The target is the thiosulfate sulfurtransferase GlpE from Usitatibacter.

Target sequence: MANAPVVREIPATELKAMFDRGETFELIDVRTRAERSIAEIHGSRLLDQGSYDALTQLDHDTPLVFTCHHGERSRQAAQHFAQLGFENVSNVSDGIDGWSLSVDPGVRRY

Starting nanobody, numbered sequentially along the chain: QVQLQESGGGLVQAGGSLRLSCAASGSTSSIIVMGWYRQAPGKEREFVAGIDSGGNIYYADSVKGRFTISRDNDTVYLQMNSLKPEDTAVYYCAAEASLGSGPVDNRFYWGQGTQVTVSS

A model of the two together, with the target as the first chain:
């Protein structure tokens, strides 16, 4: 049996720490365009057909971090990429809501 | 495929009101968000308001408290009160639809737009 796909669950505070350490990763927002129009995490990119195609072409050791509003939708997207063979996949377990509460209160909650 | 038809635009004096309507047709059961964007001359198209299939409502800060989005079946409405000259734009109905089971099977559809002009 090949290794099971593993998605690390990280809080928004760990995402902040990753930025502060200067780590290189792709931060992927899986919310709707309407939600993204309200607020976004700086440095994130929306998952759409174009960004999906680009992401799937990356080397599988590329670190990927997925986020949504509260962590549920992004967990599913993260699992999808882990099953495609990506080896370093994380989900922000408290989403942009957790980011607003614990990291950047300037990011509007909804 | 989803088709969107806007109506209700026009000319109104500052402080006035207009109500926009957008009827969706086609594969409407796949729609997860309906809403409105607007584009003023020489500016980028910007989000105005949206309502998702769960009933969650989103407003741009510039219209909050003045505009109200609502939905009845496959028709979405935008009640625009206390209109300002800065609200002058072409208003576009938009729909985001989920067409499959994957994380990327969403499609985004636009209506043809309806002009709203607010005179001072």
């Amino acid at each position: 049996m090949a290794n099971a796909p593993v998605v690390r669950e990280i809080p928004a505070t760990e995402l902040k720490a990753m930025f502060d350490r200067g780590e290189t990763f792709e931060l992927i927002d899986v919310r709707t365009r309407a939600e993204r129009s309200i607020a976004e995490i700086h440095g994130s990119r929306l998952l759409d057909q174009g960004s999906y195609d680009a992401l799937t072409q990356l080397d599988h050791d590329t670190p990927l971090v997925f986020t949504c509003h509260h962590g549920e939708r992004s967990r599913q997207a993260a699992q999808h990429f882990a099953q495609l063979g990506f080896e370093n996949v994380s989900n922000v377990s408290d989403g942009i809501d957790g980011w607003s509460l614990s990291v950047d209160p300037g990011v509007r909650r909804y | 495929q989803v088709q969107l038809q806007e109506s209700g635009g026009g000319l109104v004096q500052a402080g006035g009101s207009l109500r926009l309507s957008c009827a969706a047709s086609g594969s409407t059961s796949s729609i997860i968000v309906m809403g409105w964007y607007r584009q003023a001359p020489g500016k980028e198209r910007e989000f105005v308001a949206g309502i998702d299939s769960g009933g969650n409502i989103y407003y741009a800060d510039s219209v909050k408290g003045r505009f109200t989005i609502s939905r009845d079946n496959d028709t979405v409405y935008l009640q625009m009160n206390s209109l300002k000259p800065e609200d002058t734009a072409v208003y576009y109905c938009a729909a985001e639809a989920s067409l499959g089971s994957g994380p990327v099977d969403n499609r985004f559809y636009w209506g043809q737009g309806t002009q709203v002009t607010v005179s001072s």

All structures and binding effects described here are computed predictions, not measurements.

## Candidate 1: Asn106Tyr

Asn106Tyr, in the nanobody's CDR3, is predicted to leave binding about the same. Neither asparagine nor tyrosine makes steady contact with the target, so the added ring appears to have nothing to work with. The starting design remains the template, the best design so far on which each candidate is built.

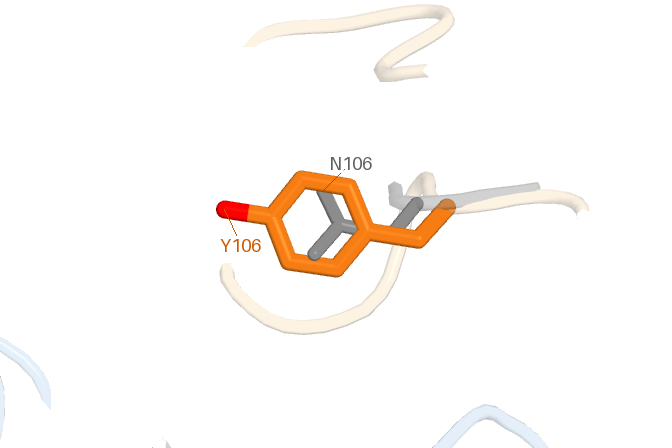
Asn106Tyr, with the old side chain in gray and the new one in orange; target residues, blue in these close-ups, are too distant to appear here. The close-ups each come from a single predicted structure, whose polar contacts are dashed; only those that persist from model to model count as bonds in the text.

## Candidate 2: Phe108Glu

Phe108Glu, also in CDR3, is predicted to weaken binding. The phenylalanine rests against the target's Arg33. Glutamate keeps that contact and adds a salt bridge, while the nanobody's Glu96 gains a hydrogen bond to the backbone of target Ala34. An exposed charge pair must compete with water, and it may be worth less than an aromatic face against arginine. Phe108 stays.

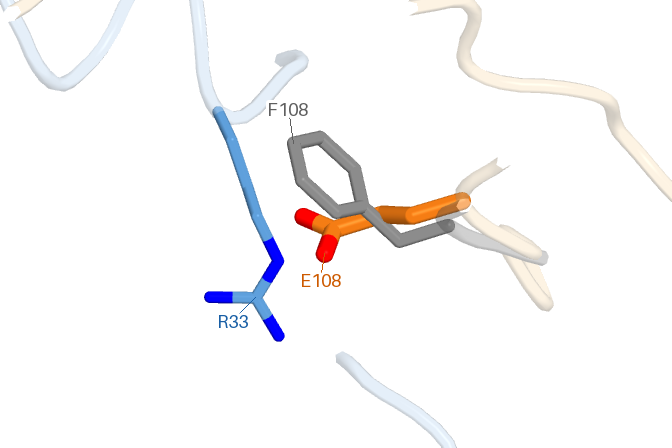
Phe108Glu beside target Arg33.

## Candidate 3: Val33Thr

In CDR1, Val33Thr is predicted to weaken binding. Valine packs against the target's Thr32, whereas the new threonine only grazes that residue and Ala34. The two side chains have nearly the same shape, so trading a methyl for a hydroxyl probably spoils a small nonpolar contact. The template keeps valine.

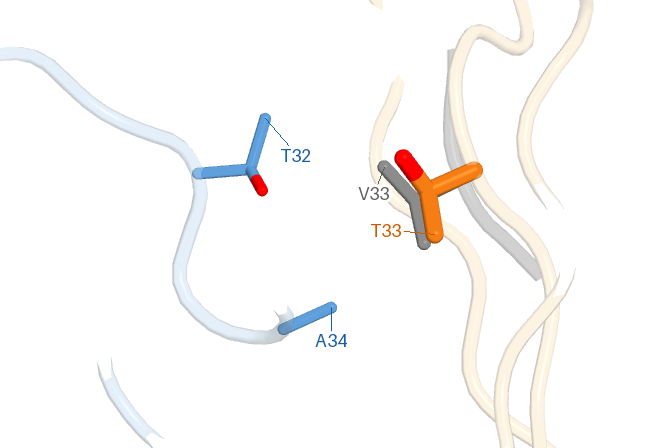
Val33Thr with target Thr32 and Ala34.

## Candidate 4: Phe108Arg

Predicted binding weakens sharply with Phe108Arg. The ring that lay against target Arg33 is gone, and the complex can no longer be modelled with confidence. Repulsion between two positive side chains is a plausible cause, and the edit is dropped.

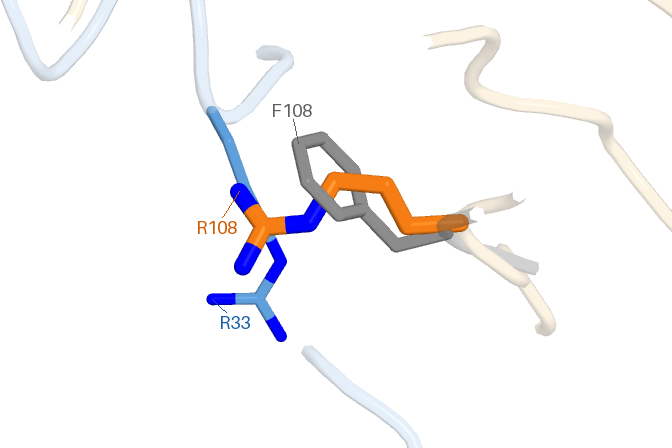
Phe108Arg and target Arg33.

## Candidate 5: Val104Ser

Val104Ser, in CDR3, is predicted to strengthen binding. Valine touches the target's Leu47 and Tyr52, while serine touches only Tyr52. Nearby, however, the nanobody's Arg107 gains a hydrogen bond to target Gln49. The smaller residue may let the loop settle differently, making up for the lost contact. This candidate becomes the template.

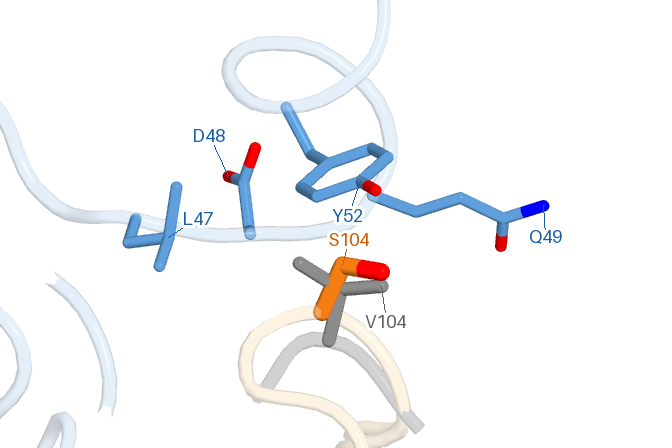
Val104Ser among target Leu47, Asp48, Gln49 and Tyr52.

## Candidate 6: Pro103Gly

One position earlier in CDR3, Pro103Gly is predicted to weaken binding. In the template, proline sits against target Leu47, but glycine has no lasting contact. The nanobody's Ser104 picks up Leu47, and its Tyr59 loses a backbone hydrogen bond to target Arg108. Proline likely supplies both nonpolar surface and loop rigidity, and it is retained.

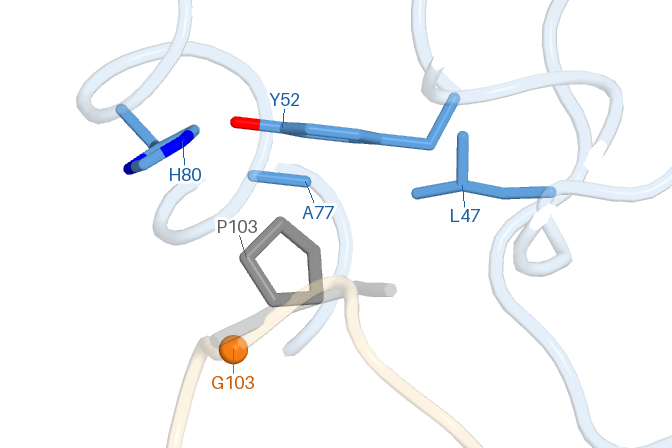
Pro103Gly with target Leu47, Tyr52, Ala77 and His80.

## Candidate 7: Tyr58Ile/Phe108Arg

Together, Tyr58Ile/Phe108Arg are predicted to weaken binding greatly. The template's Tyr58, in CDR2, lies against the target's Glu35, Ile38 and Tyr110, and its Phe108 meets target Arg33. With both rings replaced, no reliable pose emerges. Phe108Arg was already highly damaging alone, so this pair says little about isoleucine. Neither edit is kept.

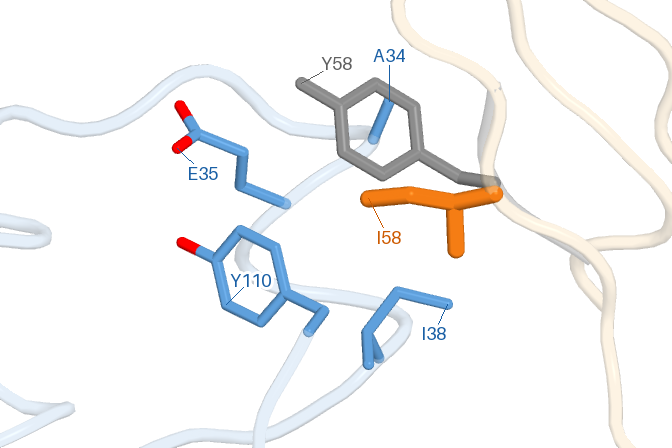
Tyr58Ile, laid onto the earlier design's pose, with target Ala34, Glu35, Ile38 and Tyr110.

## Candidate 8: Ser104Thr/Phe108Tyr

The CDR3 pair Ser104Thr/Phe108Tyr is predicted to weaken binding by a wide margin. Threonine still touches target Tyr52, and tyrosine still meets target Arg33. The one contact lost is the backbone hydrogen bond from the nanobody's Tyr59 to target Arg108. That hardly explains so large a drop, and the blame cannot be assigned to either edit. The template is unchanged.

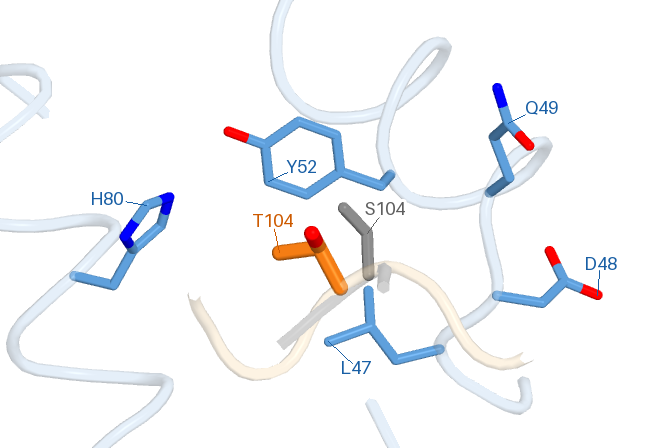
Ser104Thr near target Leu47, Asp48, Gln49, Tyr52 and His80.

## Candidate 9: Tyr59Thr

With Tyr59Thr in CDR2, predicted binding holds roughly steady. Both residues hydrogen-bond to target Arg108 through their backbone, an interaction that should not need any particular side chain. Tyr59 stays in the template.

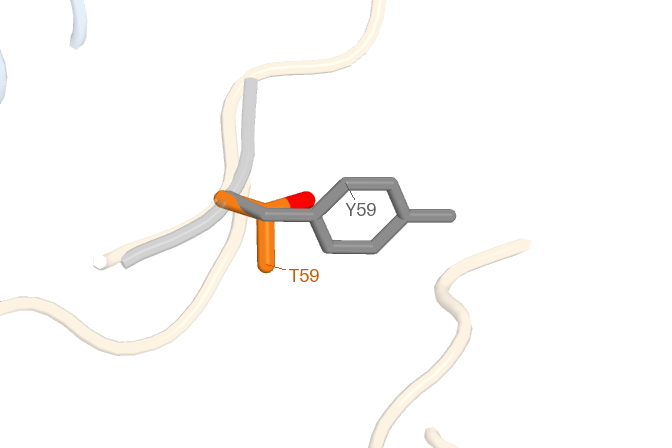
Tyr59Thr, with no target residue near enough to be drawn.

## Candidate 10: Ser104Leu

Ser104Leu is predicted to weaken binding. Serine touches only the target's Tyr52, while leucine also reaches Leu47, Ala77 and His80. In the process, the nanobody's Pro103 loses its hold on target Leu47. Leucine may gain its contacts at its neighbour's expense, a reminder that touching more of the target need not mean fitting it better. Serine is kept.

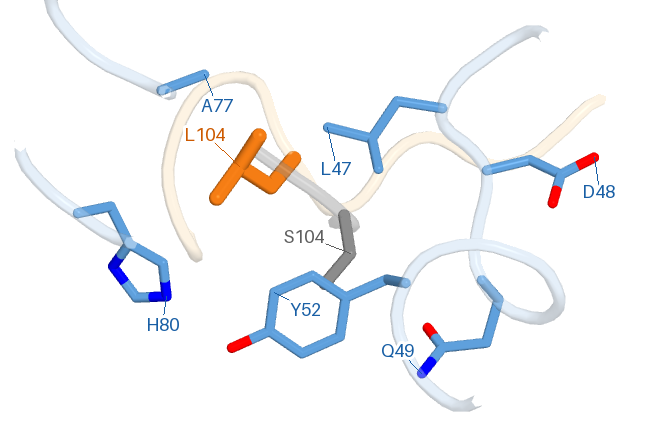
Ser104Leu among target Leu47, Asp48, Gln49, Tyr52, Ala77 and His80.

## Candidate 11: Glu96Tyr

Glu96Tyr, in CDR3, is predicted to weaken binding severely. Glutamate nestles against the target's Thr32 and Arg33 and hydrogen-bonds to the backbone of Arg33, at the start of a helix. With tyrosine, the model finds no convincing complex. Helix starts expose backbone NH groups that suit a carboxylate, and a bulky neutral ring probably cannot take over that role. Glu96 remains.

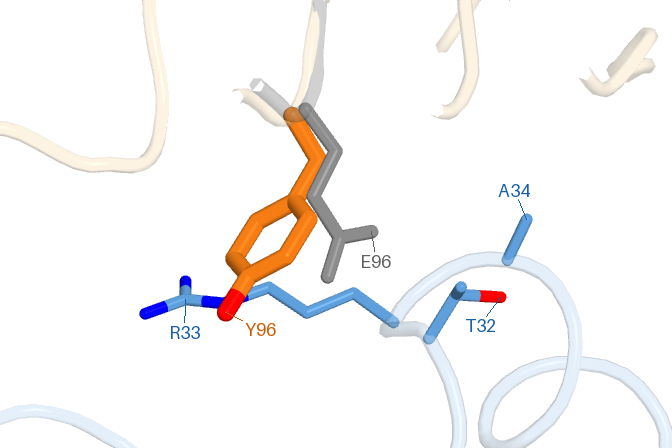
Glu96Tyr, placed on the earlier design's pose, with target Thr32, Arg33 and Ala34.

## Candidate 12: Ile32His

The CDR1 edit Ile32His is predicted to make little difference to binding. Both side chains merely brush target Thr32, suggesting a position at the rim of the interface. The nanobody's Glu96 gains a hydrogen bond to the backbone of target Ala34, and its Pro103 reaches target Tyr52, but with no clear benefit. The edit is not carried forward.

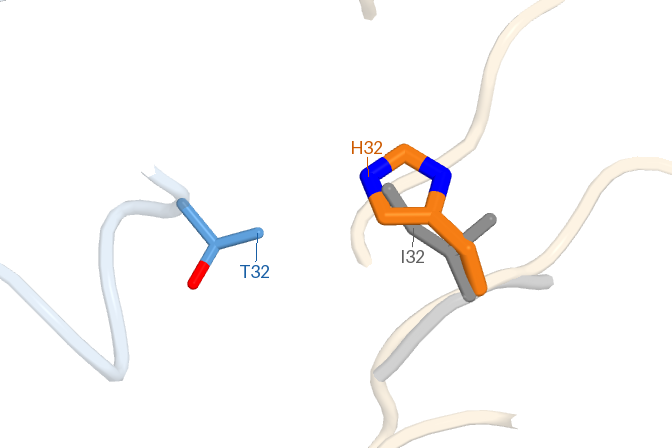
Ile32His next to target Thr32.

## Candidate 13: Gly54Asp/Tyr59Trp

Two CDR2 edits, Gly54Asp/Tyr59Trp, are together predicted to strengthen binding. Position 54 has no steady target contact before or after, and tryptophan keeps tyrosine's backbone hydrogen bond to target Arg108. The only new contact is in CDR3, where Arg107 now packs against target Gln49. The contacts do not clearly account for the gain, and neither edit is tested alone. Both enter the template.

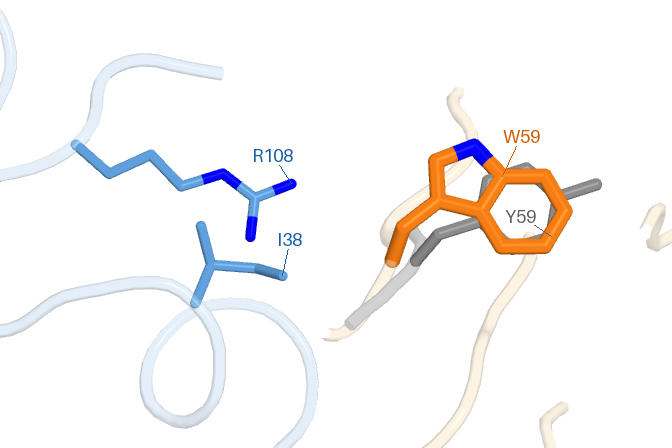
Tyr59Trp with target Ile38 and Arg108.

## Candidate 14: Tyr58Glu/Phe108Ser

Tyr58Glu/Phe108Ser is predicted to weaken binding drastically. It removes the ring lying on target Glu35, Ile38 and Tyr110 as well as the one on target Arg33, and no trustworthy pose remains. The new glutamate might also be repelled by target Glu35, though the two edits' effects cannot be separated. Both are discarded.

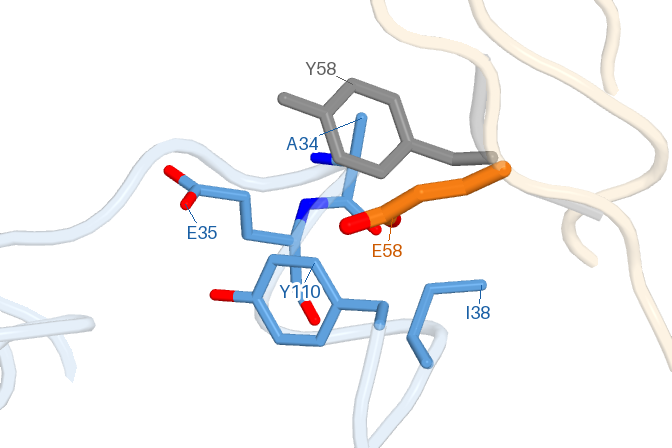
Tyr58Glu, overlaid on the earlier design's pose, with target Ala34, Glu35, Ile38 and Tyr110.

## Candidate 15: Phe108Asp

Phe108Asp is predicted to weaken binding. Like glutamate before it, aspartate stays against target Arg33 and forms a salt bridge, and the nanobody's Glu96 gains a hydrogen bond to the backbone of target Ala34. Meanwhile, its Arg107 loses packing against target Gln49. Both acids thus fall short, supporting the idea that phenylalanine's flat nonpolar face matters more here than opposite charge. Phe108 is retained.

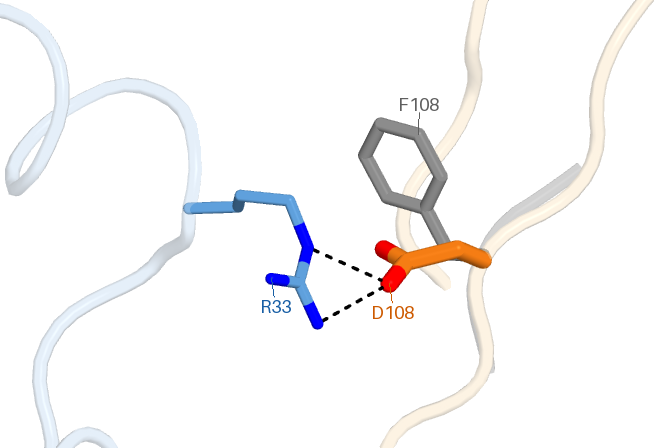
Phe108Asp beside target Arg33.

## Candidate 16: Ser104Trp

Ser104Trp is predicted to strengthen binding. Where serine meets only the target's Tyr52, tryptophan spans Leu47, Tyr52 and His80, although the nanobody's Arg107 gives up its packing against target Gln49. Unlike leucine, tryptophan leaves the nanobody's Pro103 in contact with target Leu47. Since serine outperforms both valine and leucine, greasiness alone cannot be the reason; a flat ring may simply fit this partly aromatic patch better than a branched chain. This is the new template.

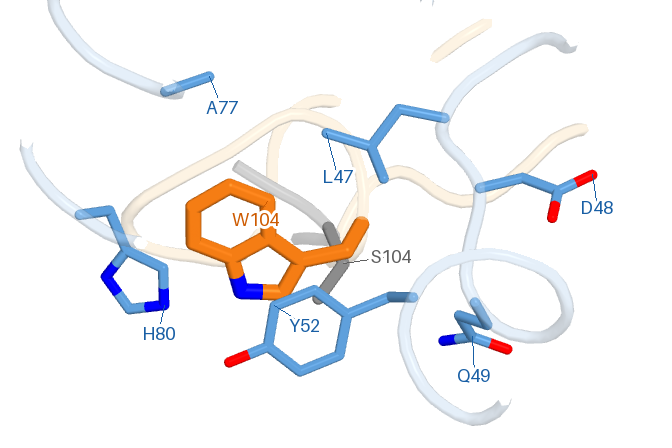
Ser104Trp among target Leu47, Asp48, Gln49, Tyr52, Ala77 and His80.

## Candidate 17: Tyr58Val

Tyr58Val is predicted to weaken binding substantially. Tyrosine reaches the target's Glu35, Ile38 and Tyr110, but valine keeps only Ile38. A new contact between the nanobody's Trp104 and target Ala77 does not compensate. This edit isolates position 58 and suggests that the ring's reach, from the target's helix to its C-terminal tail, is important. Tyr58 stays.

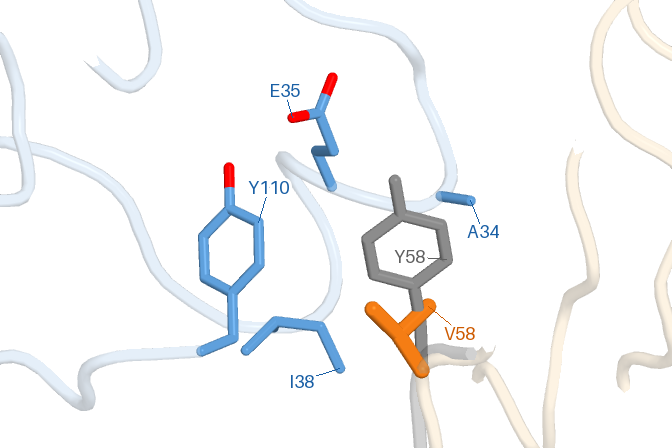
Tyr58Val with target Ala34, Glu35, Ile38 and Tyr110.

## What this target wants

The best design is candidate 16, which carries Gly54Asp/Tyr59Trp/Val104Trp relative to the start. It is predicted to bind far more strongly than the starting nanobody, with a confidently modelled interface.

Final sequence: QVQLQESGGGLVQAGGSLRLSCAASGSTSSIIVMGWYRQAPGKEREFVAGIDSDGNIYWADSVKGRFTISRDNDTVYLQMNSLKPEDTAVYYCAAEASLGSGPWDNRFYWGQGTQVTVSS

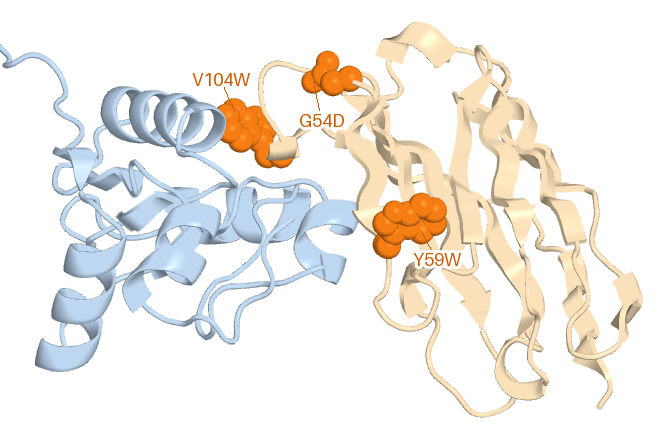
The final complex, with the target in pale blue, the nanobody in pale orange and the side chains that differ from the start as orange spheres.

The predictions favor three nanobody anchors around the target helix that begins at Arg33. Tyr58 lays a broad ring across target Glu35, Ile38 and Tyr110, Glu96 offers a carboxylate to the backbone of target Arg33, and Phe108 covers that arginine's side chain. The nanobody's Val33 adds a small nonpolar contact with target Thr32.

On the neighbouring patch, they favor a rigid Pro103 against target Val30 and Leu47, and a flat Trp104 across target Leu47, Tyr52 and His80. Asp54 and Trp59 are supported only as a pair, while nanobody positions 32 and 106 tolerate the edits tried. The framework also takes part, with Phe47 against target Ala34, Ser37 and Ile38, and Asp61 in a salt bridge with target Arg108. Framework Lys64 sits near that same positive charge, but none of these three positions is tested.

The predictions argue against shrinking the nanobody's Tyr58, putting a bulky ring at 96, making 33 polar, or using glycine at 103 or a branched aliphatic residue at 104. They also disfavor charge at nanobody position 108, especially positive charge: even a salt bridge there is predicted to bind less well than the aromatic contact it replaces.